# Antibody replacements against a bacterial ASCH domain

The target was a bacterial ASCH domain-containing protein, and the binder was an antibody Fv. All structures and binding outcomes here were predicted computationally, and none was measured in an experiment.

Target sequence: MILFKPQHVEKILRGEKTQTRRLGKKRWNVGAVHQAKTKLFGEPFARLRITGVRQEPLDEISEEDARREGYANSHEYLGAFRKINLAGAADAHRYWTQLVWVVDFELVKEAT

Starting design: VH: DVKLQESGGGLVQPGGSLKLSCAASGFTGITFRESWVRQTPEKRLEWVAYILVQRGETYYPDTVKGRFTISRDNAKNTLYLQMNSLKEDTAMYYCARRPYEGGSAGGMGVWGAGTTVTVSS VL: DIQMTQSPSSLSASLGGKVTITCKASQDLYQLLAWYQHKPGKGPRLLIHYASYLSPGIPSRFSGSGSGRDYSFSISNLEPEDIATYYCLQASNGYTFGGGTKLEIK

Predicted complex (target, then binder):
């Protein structure tokens, strides 16, 4: 199960958002399928297959990866990430250099 | 402690080629970003290439794009800069790395002492 | 490309004094700005990254501040070892160095 903000739902369903960055322990395995939800106990809006997993510093996000995250550019992504995940932390340096799990995924479709 | 040593600099004619090397010793961690930076005779510092080691992606400014190629031999822990069609490229060339801890995308804390490239007839 | 204007191009100051160097960018850097010290015969030395954070091992008499397009760097209690050229670097979009500031101590 993967939680997303409601604003990402359409981009995931259109295949525009294909990547997410997550803090914490590794919970991601290539090939695994996860339910995508906006609420912990809500209905899933999609199923996603993990296609790639790597670790990198947060500030190494490329412009291409920012678009895969569903943002126009890296600066918009980093601003949103800090607001969502870091809750206005006073020491932004620690979060810029913090390692994140970069998780690539694709939408699982019922019929081909 | 990580130490970097550049080599391969020298005198080359306009239109010529050189390949610079940057050997690393004492490295024990994962590296993310490795770069080449040059200092011109006018004492300006200019970025000339970087590689995102985990992804193999390479980046260049327009001044060298198509002429310079950054590459890495992971087994030898060595960074390279292939320079072709040399022209206004006389400079001291440095390699640099983002440290695993205490760095940022622009915070390259590990540098070599440089190797000189002179483009002259 | 982001343009960086570094001022002044040279400085002369007394031991124990304080100097301040500025960099102005053509667009918001989101604090992705670093300060480097460069001495002849050596590679550049990272002093400050993310506008205000000291690199490991750098004395606290070095400081940085700023946001948006405007950034400042200061050295307090100047020592003879501080004779060098100082550069800012933006890392917001590619890399652009400032023109440098040559510091001399009387």
């Amino acid at each position: 199960m993967i939680l997303f903000k409601p604003q990402h739902v359409e981009k995931i369903l259109r295949g525009e958002k294909t990547q997410t960055r997550r803090l914490g322990k590794k919970r991601w395995n290539v090939g695994a399928v996860h339910q995508a939800k906006t609420k912990l106990f809500g209905e899933p809006f999609a199923r996603l297959r993990i296609t790639g997993v790597r670790q990198e510093p947060l500030d190494e996000i490329s412009e291409e990866d920012a678009r895969r995250e569903g943002y126009a550019n890296s600066h918009e992504y980093l601003g949103a990430f800090r607001k969502i995940n870091l809750a206005g932390a006073a020491d932004a340096h620690r979060y810029w250099t913090q390692l994140v799990w970069v998780v690539d995924f694709e939408l699982v479709k019922e019929a081909t | 402690d990580v130490k970097l040593q550049e080599s391969g600099g020298g005198l080359v004619q306009p239109g010529g080629s050189l390949k610079l090397s940057c050997a690393a010793s004492g490295f024990t961690g994962i590296t993310f970003r490795e770069s080449w930076v040059r200092q011109t005779p006018e004492k300006r510092l200019e970025w000339v290439a970087y590689i995102l080691v985990q992804r193999g992606e390479t980046y260049y400014p327009d001044t060298v794009k198509g002429r310079f190629t950054i590459s890495r031999d992971n087994a030898k822990n060595t960074l390279y800069l292939q320079m072709n069609s040399l022209k206004e490229d006389t400079a001291m060339y440095y390699c640099a790395r983002r440290p695993y801890e205490g760095g940022s995308a622009g915070g390259m804390g590990v540098w070599g002492a440089g190797t000189t490239v002179t483009v002259s007839s | 490309d982001i343009q960086m204007t570094q001022s002044p191009s040279s400085l002369s100051a007394s031991l124990g004094g304080k100097v301040t160097i500025t960099c102005k960018a053509s667009q918001d850097l989101y604090q992705l700005l670093a300060w480097y010290q460069h001495k002849p015969g050596k590679g550049p030395r990272l002093l400050i990254h993310y506008a205000s954070y000291l690199s490991p091992g750098i004395p606290s008499r070095f400081s940085g501040s700023g946001s948006g397009r405007d950034y400042s760097f200061s050295i307090s209690n100047l020592e003879p070892e501080d004779i060098a050229t100082y550069y800012c670097l933006q890392a917001s979009n590619g890399y652009t160095f400032g023109g440098g500031t040559k510091l001399e101590i009387k």

Residues are numbered sequentially along each chain, without an antibody numbering scheme. H: marks the heavy chain and L: the light chain, while unprefixed residues belong to the target.

The starting heavy chain sat over a target strand and the acidic loop after it. H:F32 packed against E56, P57 and L99, while H:R33 formed a salt bridge with E60, H:R98 with D59 and E60, and H:R55 with D65. The light chain faced helices, with L:Y30 on H75, L:L32 on W96, L:Y50 on H93 and W96, and L:H49 and L:Y53 on H93. Each round modified the baseline, meaning the best design so far, which was initially this one.

Round 1. With Y to M at position H:100, G to R at H:103 and Y to G at L:30, predicted affinity fell sharply. The variant had no reliable pose. Glycine removed the CDR-L1 ring that had rested on H75, and arginine added bulk and charge where CDR-H3 had only grazed H93 and T97. Either could have hurt, whereas H:Y100 had no stable contact to lose.

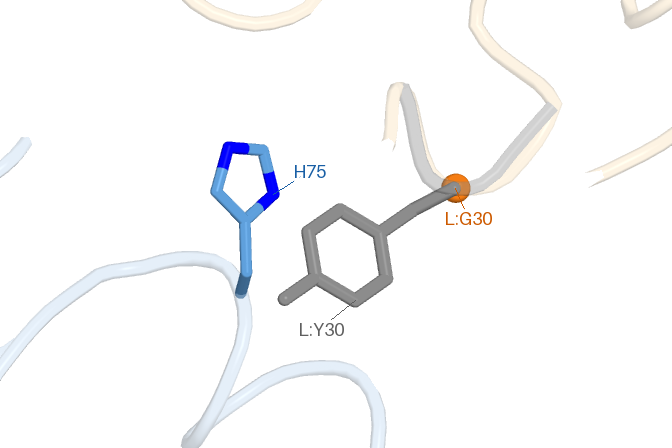
Y to G at position L:30 near H75, overlaid on the earlier pose, with the old side chain gray, the new one orange and target residues blue. These views use one predicted model apiece and draw its polar contacts as dashes; a bond that most other predictions lack is treated as absent in the text.

Round 2. What R to H at position H:98 and Y to F at L:50 did to modelled binding was weaken it greatly. No dependable pose emerged. Histidine is short and mostly neutral, so it probably could not maintain the CDR-H3 arginine's salt bridges to D59 and E60. Phenylalanine kept a ring for H93 and W96 but lacked the hydroxyl.

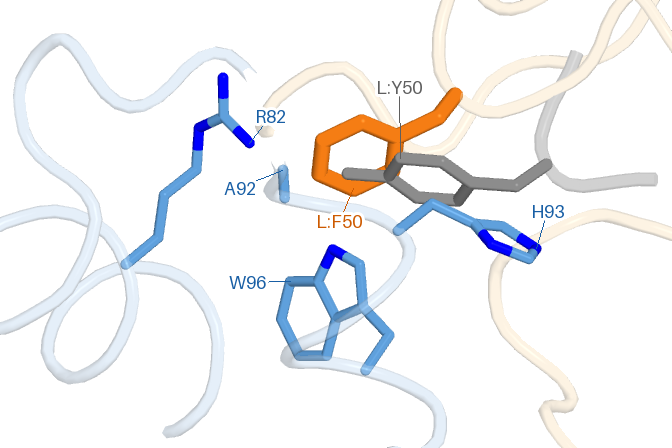
Y to F at position L:50, with R82, H93 and W96.

Round 3. The computed affinity conferred by Y to D at position L:30 and L to I at L:32 trailed the baseline's by a wide margin. The binder could not be placed with confidence. Aspartate offered little surface to replace the ring on H75, making it a likelier cause than isoleucine, which preserved the hydrophobic character beside W96.

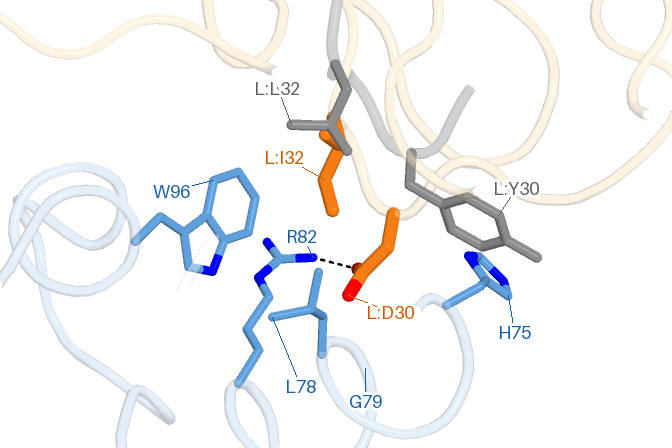
Y to D at position L:30 and L to I at L:32, with H75, L78, R82 and W96.

Round 4. Given R to V at position H:55 and Y to I at H:59, affinity was expected to drop steeply. The pose became uncertain. In CDR-H2, valine removed a possible repulsion with R54 but also the salt bridge to D65, and may have been too short to keep packing on R54. H:Y59 had only brushed S62, though its replacement could also have contributed.

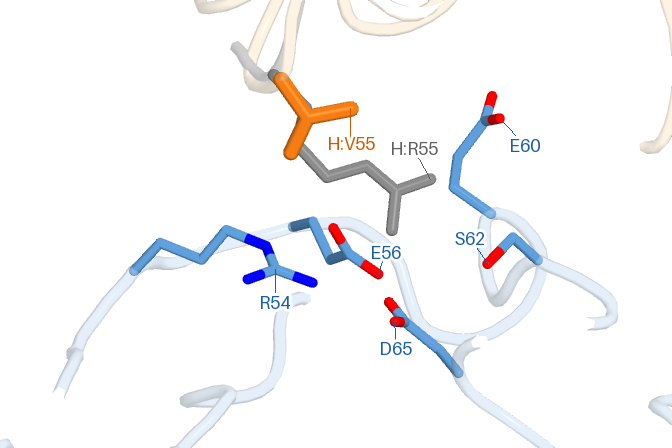
R to V at position H:55, overlaid on the earlier pose, with R54, E56 and D65.

Round 5. The variant with F to S at position H:32 and Y to S at L:53 reduced predicted binding. In CDR-H1, H:S32 kept P57 and hydrogen-bonded to E60 but lost E56 and L99, while L:S53 scarcely reached H93. H:R98 stopped packing on P57. New contacts from H:Y100 to P57 and H:A105 to H93 apparently did not make up for the missing rings.

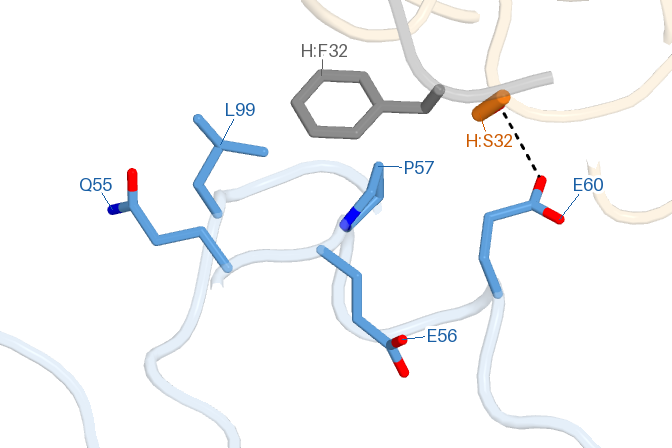
F to S at position H:32, with E56, P57, E60 and L99.

Round 6. The modelled affinity conferred by S to Y at position H:104 and Y to F at L:53 fell far short of the baseline's. L:F53 still packed on H93, which H:A105 now met too. Position H:104 merely traded a glancing contact with D59 for one with T97. These small changes did not explain so large a loss.

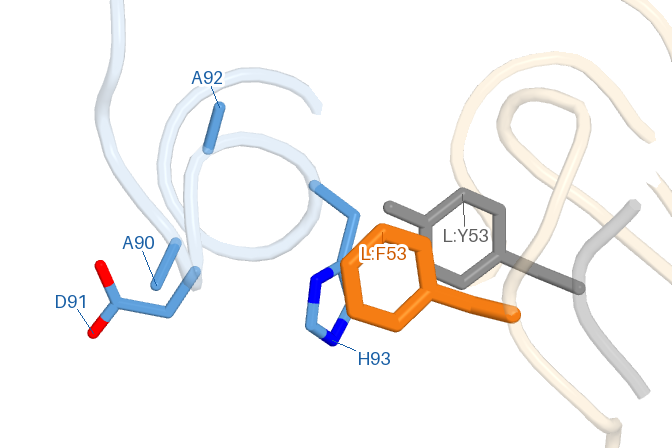
Y to F at position L:53, with A90, D91, A92 and H93.

Round 7. With Y to F at position H:59 and Y to W at L:50, affinity was predicted to stay about level. The pose shifted, and H:F59 lost the faint contact with S62. In CDR-L2, L:W50 gave up H93 but kept W96, and it packed against and hydrogen-bonded to D59. Gains and losses may have balanced, and the baseline was retained.

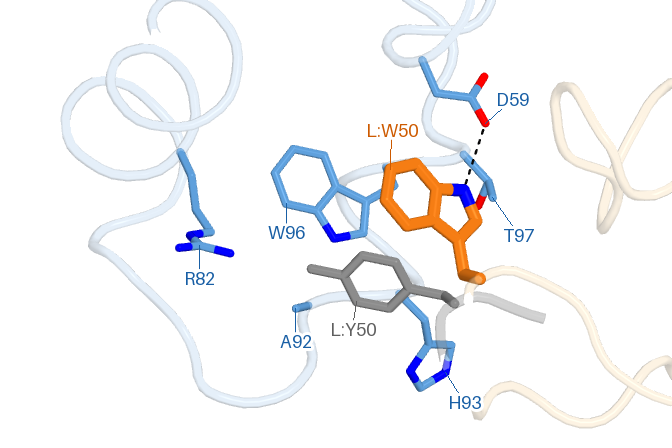
Y to W at position L:50, with D59, H93, W96 and T97.

Round 8. What R to Y at position H:55 and Y to D at L:53 did to computed binding was reduce it severely. No trustworthy pose was found. Tyrosine could not reproduce the salt bridge with D65 and may have fitted poorly beside R54. Aspartate, meanwhile, put a small charged group where a ring had covered H93.

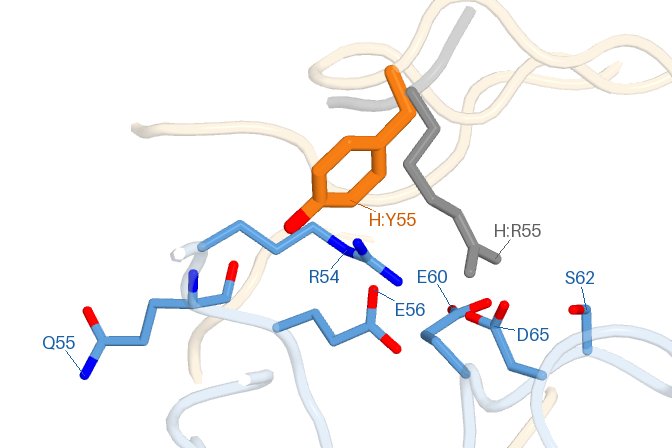
R to Y at position H:55, overlaid on the earlier pose, with R54, E56 and D65.

Round 9. The predicted affinity conferred by F to L at position H:32 and A to E at H:105 trailed the baseline's. Like serine, leucine met P57 and E60 but missed E56 and L99, suggesting that this strand surface suited a broad ring. H:E105 packed on T97, but the backbone hydrogen bond to D59 was gone. H:Y100 gained P57, while H:R98 lost its packing there and H:R33 its packing on E60.

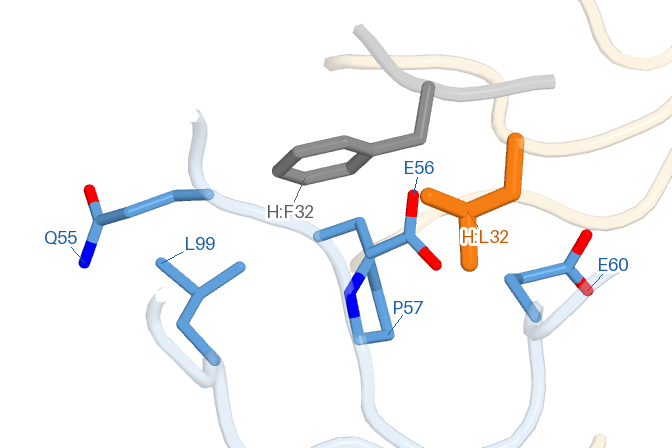
F to L at position H:32, with E56, P57, E60 and L99.

Round 10. With F to Y at position H:32 and G to Y at H:106, affinity was predicted to increase. H:Y32 kept E56 and P57 and exchanged L99 for E60, while L:Y30 gained packing on W96. A ring with a polar tip plausibly suited this partly acidic surface. Position H:106 had no stable target contact before or after, but could have acted indirectly. Both replacements entered the baseline.

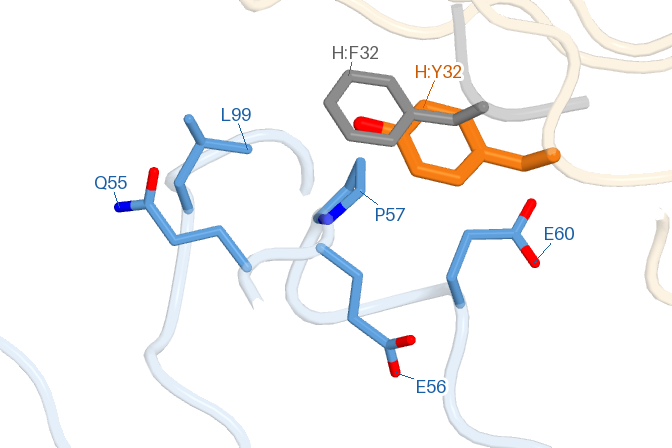
F to Y at position H:32, with E56, P57, E60 and L99.

Round 11. The variant with L to I at position L:32, Y to F at L:53 and N to G at L:93 improved modelled binding. L:I32 kept W96 but left D59, and L:F53 no longer held H93 steadily. In CDR-L3, packing on H75 gave way to slight contacts with E63, S74 and H75. These losses did not explain the gain, though glycine may have let the loop settle differently. All three were carried forward, including two that had appeared in the much poorer variants of rounds 3 and 6.

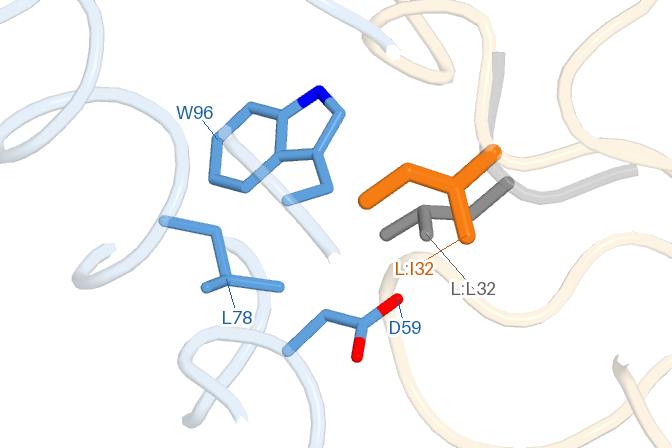
L to I at position L:32, with D59, L78 and W96.

Round 12. The computed affinity conferred by R to I at position H:55 and Q to E at L:31 exceeded the baseline's. H:I55 kept the packing on R54 and gave up the D65 salt bridge, but removed a positive charge near R54 and R68. L:Q31 had hardly touched H93, whereas L:E31 formed a salt bridge with R82. H:Y32 gained Q55 and H:Y59 gained E64, although H:R33 lost its salt bridge to E60.

Better charge matching was a plausible cause, and both replacements joined the baseline. Valine and tyrosine had also removed the charge at H:55, so side-chain shape or the accompanying replacements presumably mattered too.

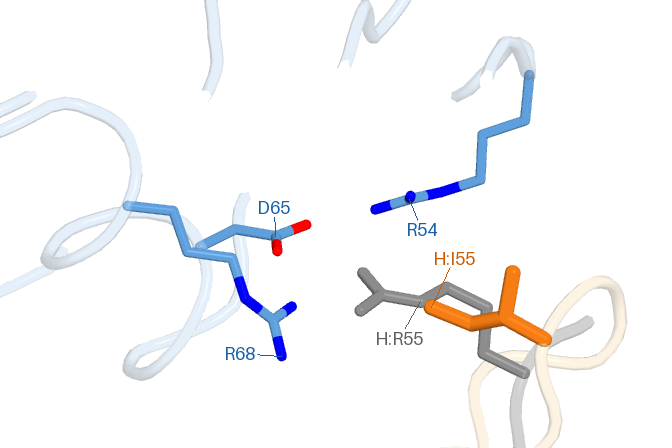
R to I at position H:55, with R54, D65 and R68.

Round 13. Given Y to S at position H:32, R to Y at H:33 and S to D at L:92, expected affinity decreased sharply. The pose was unreliable. Serine removed the ring spanning Q55, E56, P57 and L99, and tyrosine replaced an arginine that had hydrogen-bonded to the backbone of E60, so CDR-H1 probably lost its hold. Aspartate also added charge where serine had skimmed S74, H75 and L78.

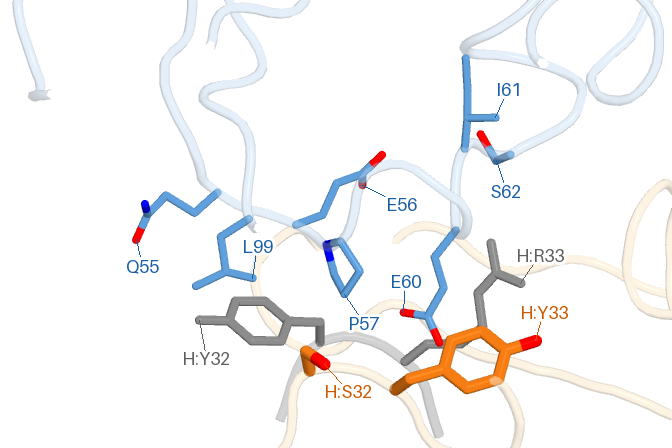
Y to S at position H:32 and R to Y at H:33, overlaid on the earlier pose, with Q55, E56, P57, E60 and L99.

Round 14. What Y to R at position L:30, Y to T at L:50 and F to Y at L:53 did to predicted binding was weaken it greatly. No convincing pose remained. By now, L:Y30 had been packing on H75, L78, G79, R82 and W96 and hydrogen-bonding to H75, and arginine risked repelling R82. Threonine was probably too small to span D59, H93, W96 and T97 as L:Y50 had. The change at L:53 only restored a hydroxyl near H93.

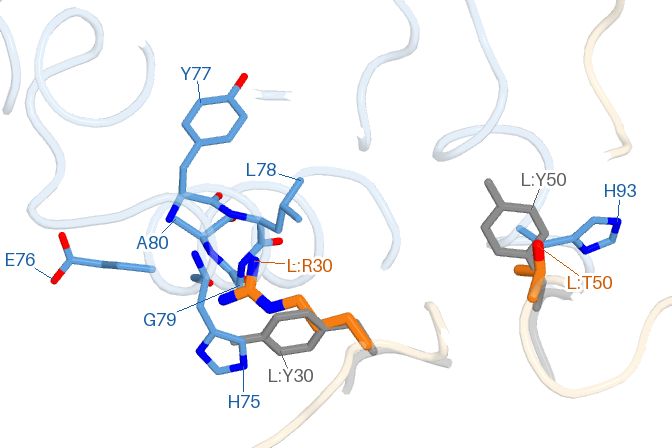
Y to R at position L:30 and Y to T at L:50, overlaid on the earlier pose, with H75, L78, G79 and H93.

Round 15. The modelled affinity conferred by R to G at position H:98, Y to H at H:100 and G to R at L:94 lay far below the baseline's. Placement was again uncertain. Glycine could neither pack on P57 nor pair with D59 and E60, a likely cause consistent with round 2. Shrinking the ring on L99 and adding bulk near E63 and S74 may also have hurt.

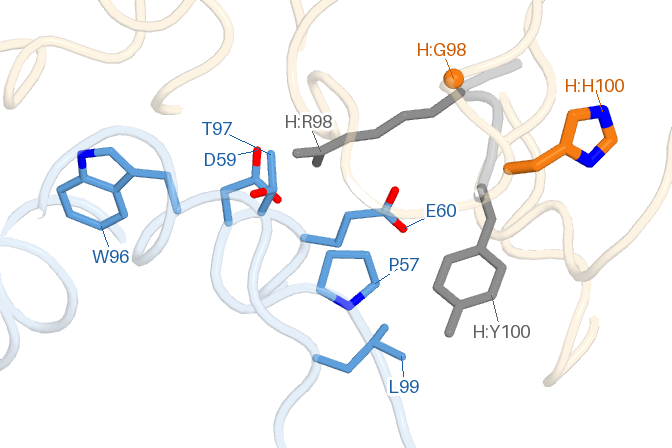
R to G at position H:98 and Y to H at H:100, with P57, D59, E60 and L99.

Round 16. With A to L at position H:105 and Y to Q at L:30, affinity was predicted to fall steeply. Leucine packed on P57 as alanine had. L:Q30 kept G79, R82 and the backbone hydrogen bond to W96, but lost H75, L78 and the packing on W96. The salt bridge from L:D28 to R82 also disappeared, suggesting that the tyrosine had helped position CDR-L1.

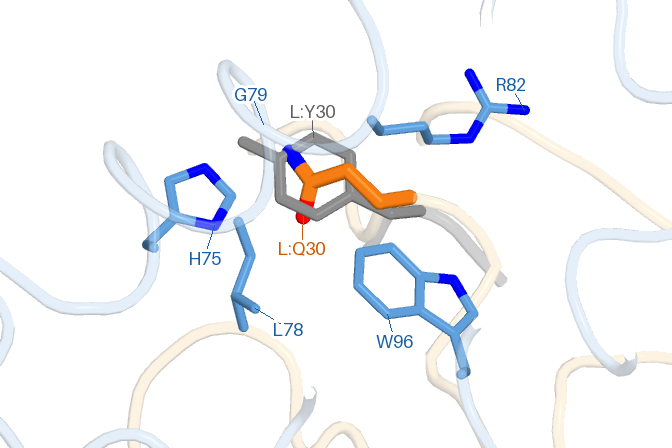
Y to Q at position L:30, with H75, L78, G79, R82 and W96.

Round 17. The variant with Y to F at position H:100, S to Y at H:104 and Y to D at L:50 reduced computed binding. H:F100 stayed on L99, and H:Y104 turned a slight contact with T97 into packing. L:D50 kept H93 but lost W96 and T97, and it put a negative charge beside D59 where there had been a hydrogen bond. That mismatch was the likeliest cause.

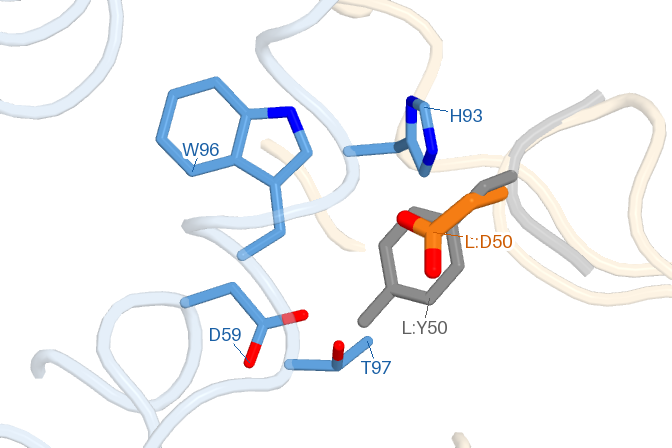
Y to D at position L:50, with D59, H93, W96 and T97.

The best design overall was the round 12 baseline, which had a confidently modelled interface and was predicted to bind far better than the start. It carried H:Y32, H:I55, H:Y106, L:E31, L:I32, L:F53 and L:G93.

Final design: VH: DVKLQESGGGLVQPGGSLKLSCAASGFTGITYRESWVRQTPEKRLEWVAYILVQIGETYYPDTVKGRFTISRDNAKNTLYLQMNSLKEDTAMYYCARRPYEGGSAYGMGVWGAGTTVTVSS VL: DIQMTQSPSSLSASLGGKVTITCKASQDLYEILAWYQHKPGKGPRLLIHYASFLSPGIPSRFSGSGSGRDYSFSISNLEPEDIATYYCLQASGGYTFGGGTKLEIK

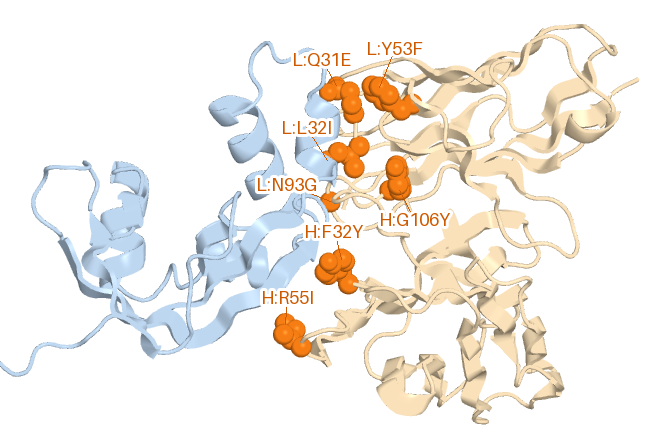
The whole final complex, with the target pale blue, the binder pale orange and side chains that differ from the start as orange spheres.

Because replacements always came in groups, preferences at single positions remained inferences. On the heavy chain, the predictions favored an aromatic ring, particularly tyrosine, at H:32 over Q55, E56, P57 and L99. They also favored keeping arginine at H:98 to pair with D59 and E60, and at H:33 beside E60. Near the basic R54 and R68, neutral isoleucine at H:55 was favored in combination with glutamate at L:31 facing R82.

On the light chain, the predictions favored tyrosine at L:30 against H75, L78, G79, R82 and W96, and a hydrophobic residue at L:32 on W96. Position L:50 suited a large ring able to donate a hydrogen bond to D59, with tyrosine retained and tryptophan apparently tolerated. The changes to avoid were swapping the rings at H:32, L:30 or L:50 for non-aromatic side chains, removing the charge at H:98, and placing an acid beside D59.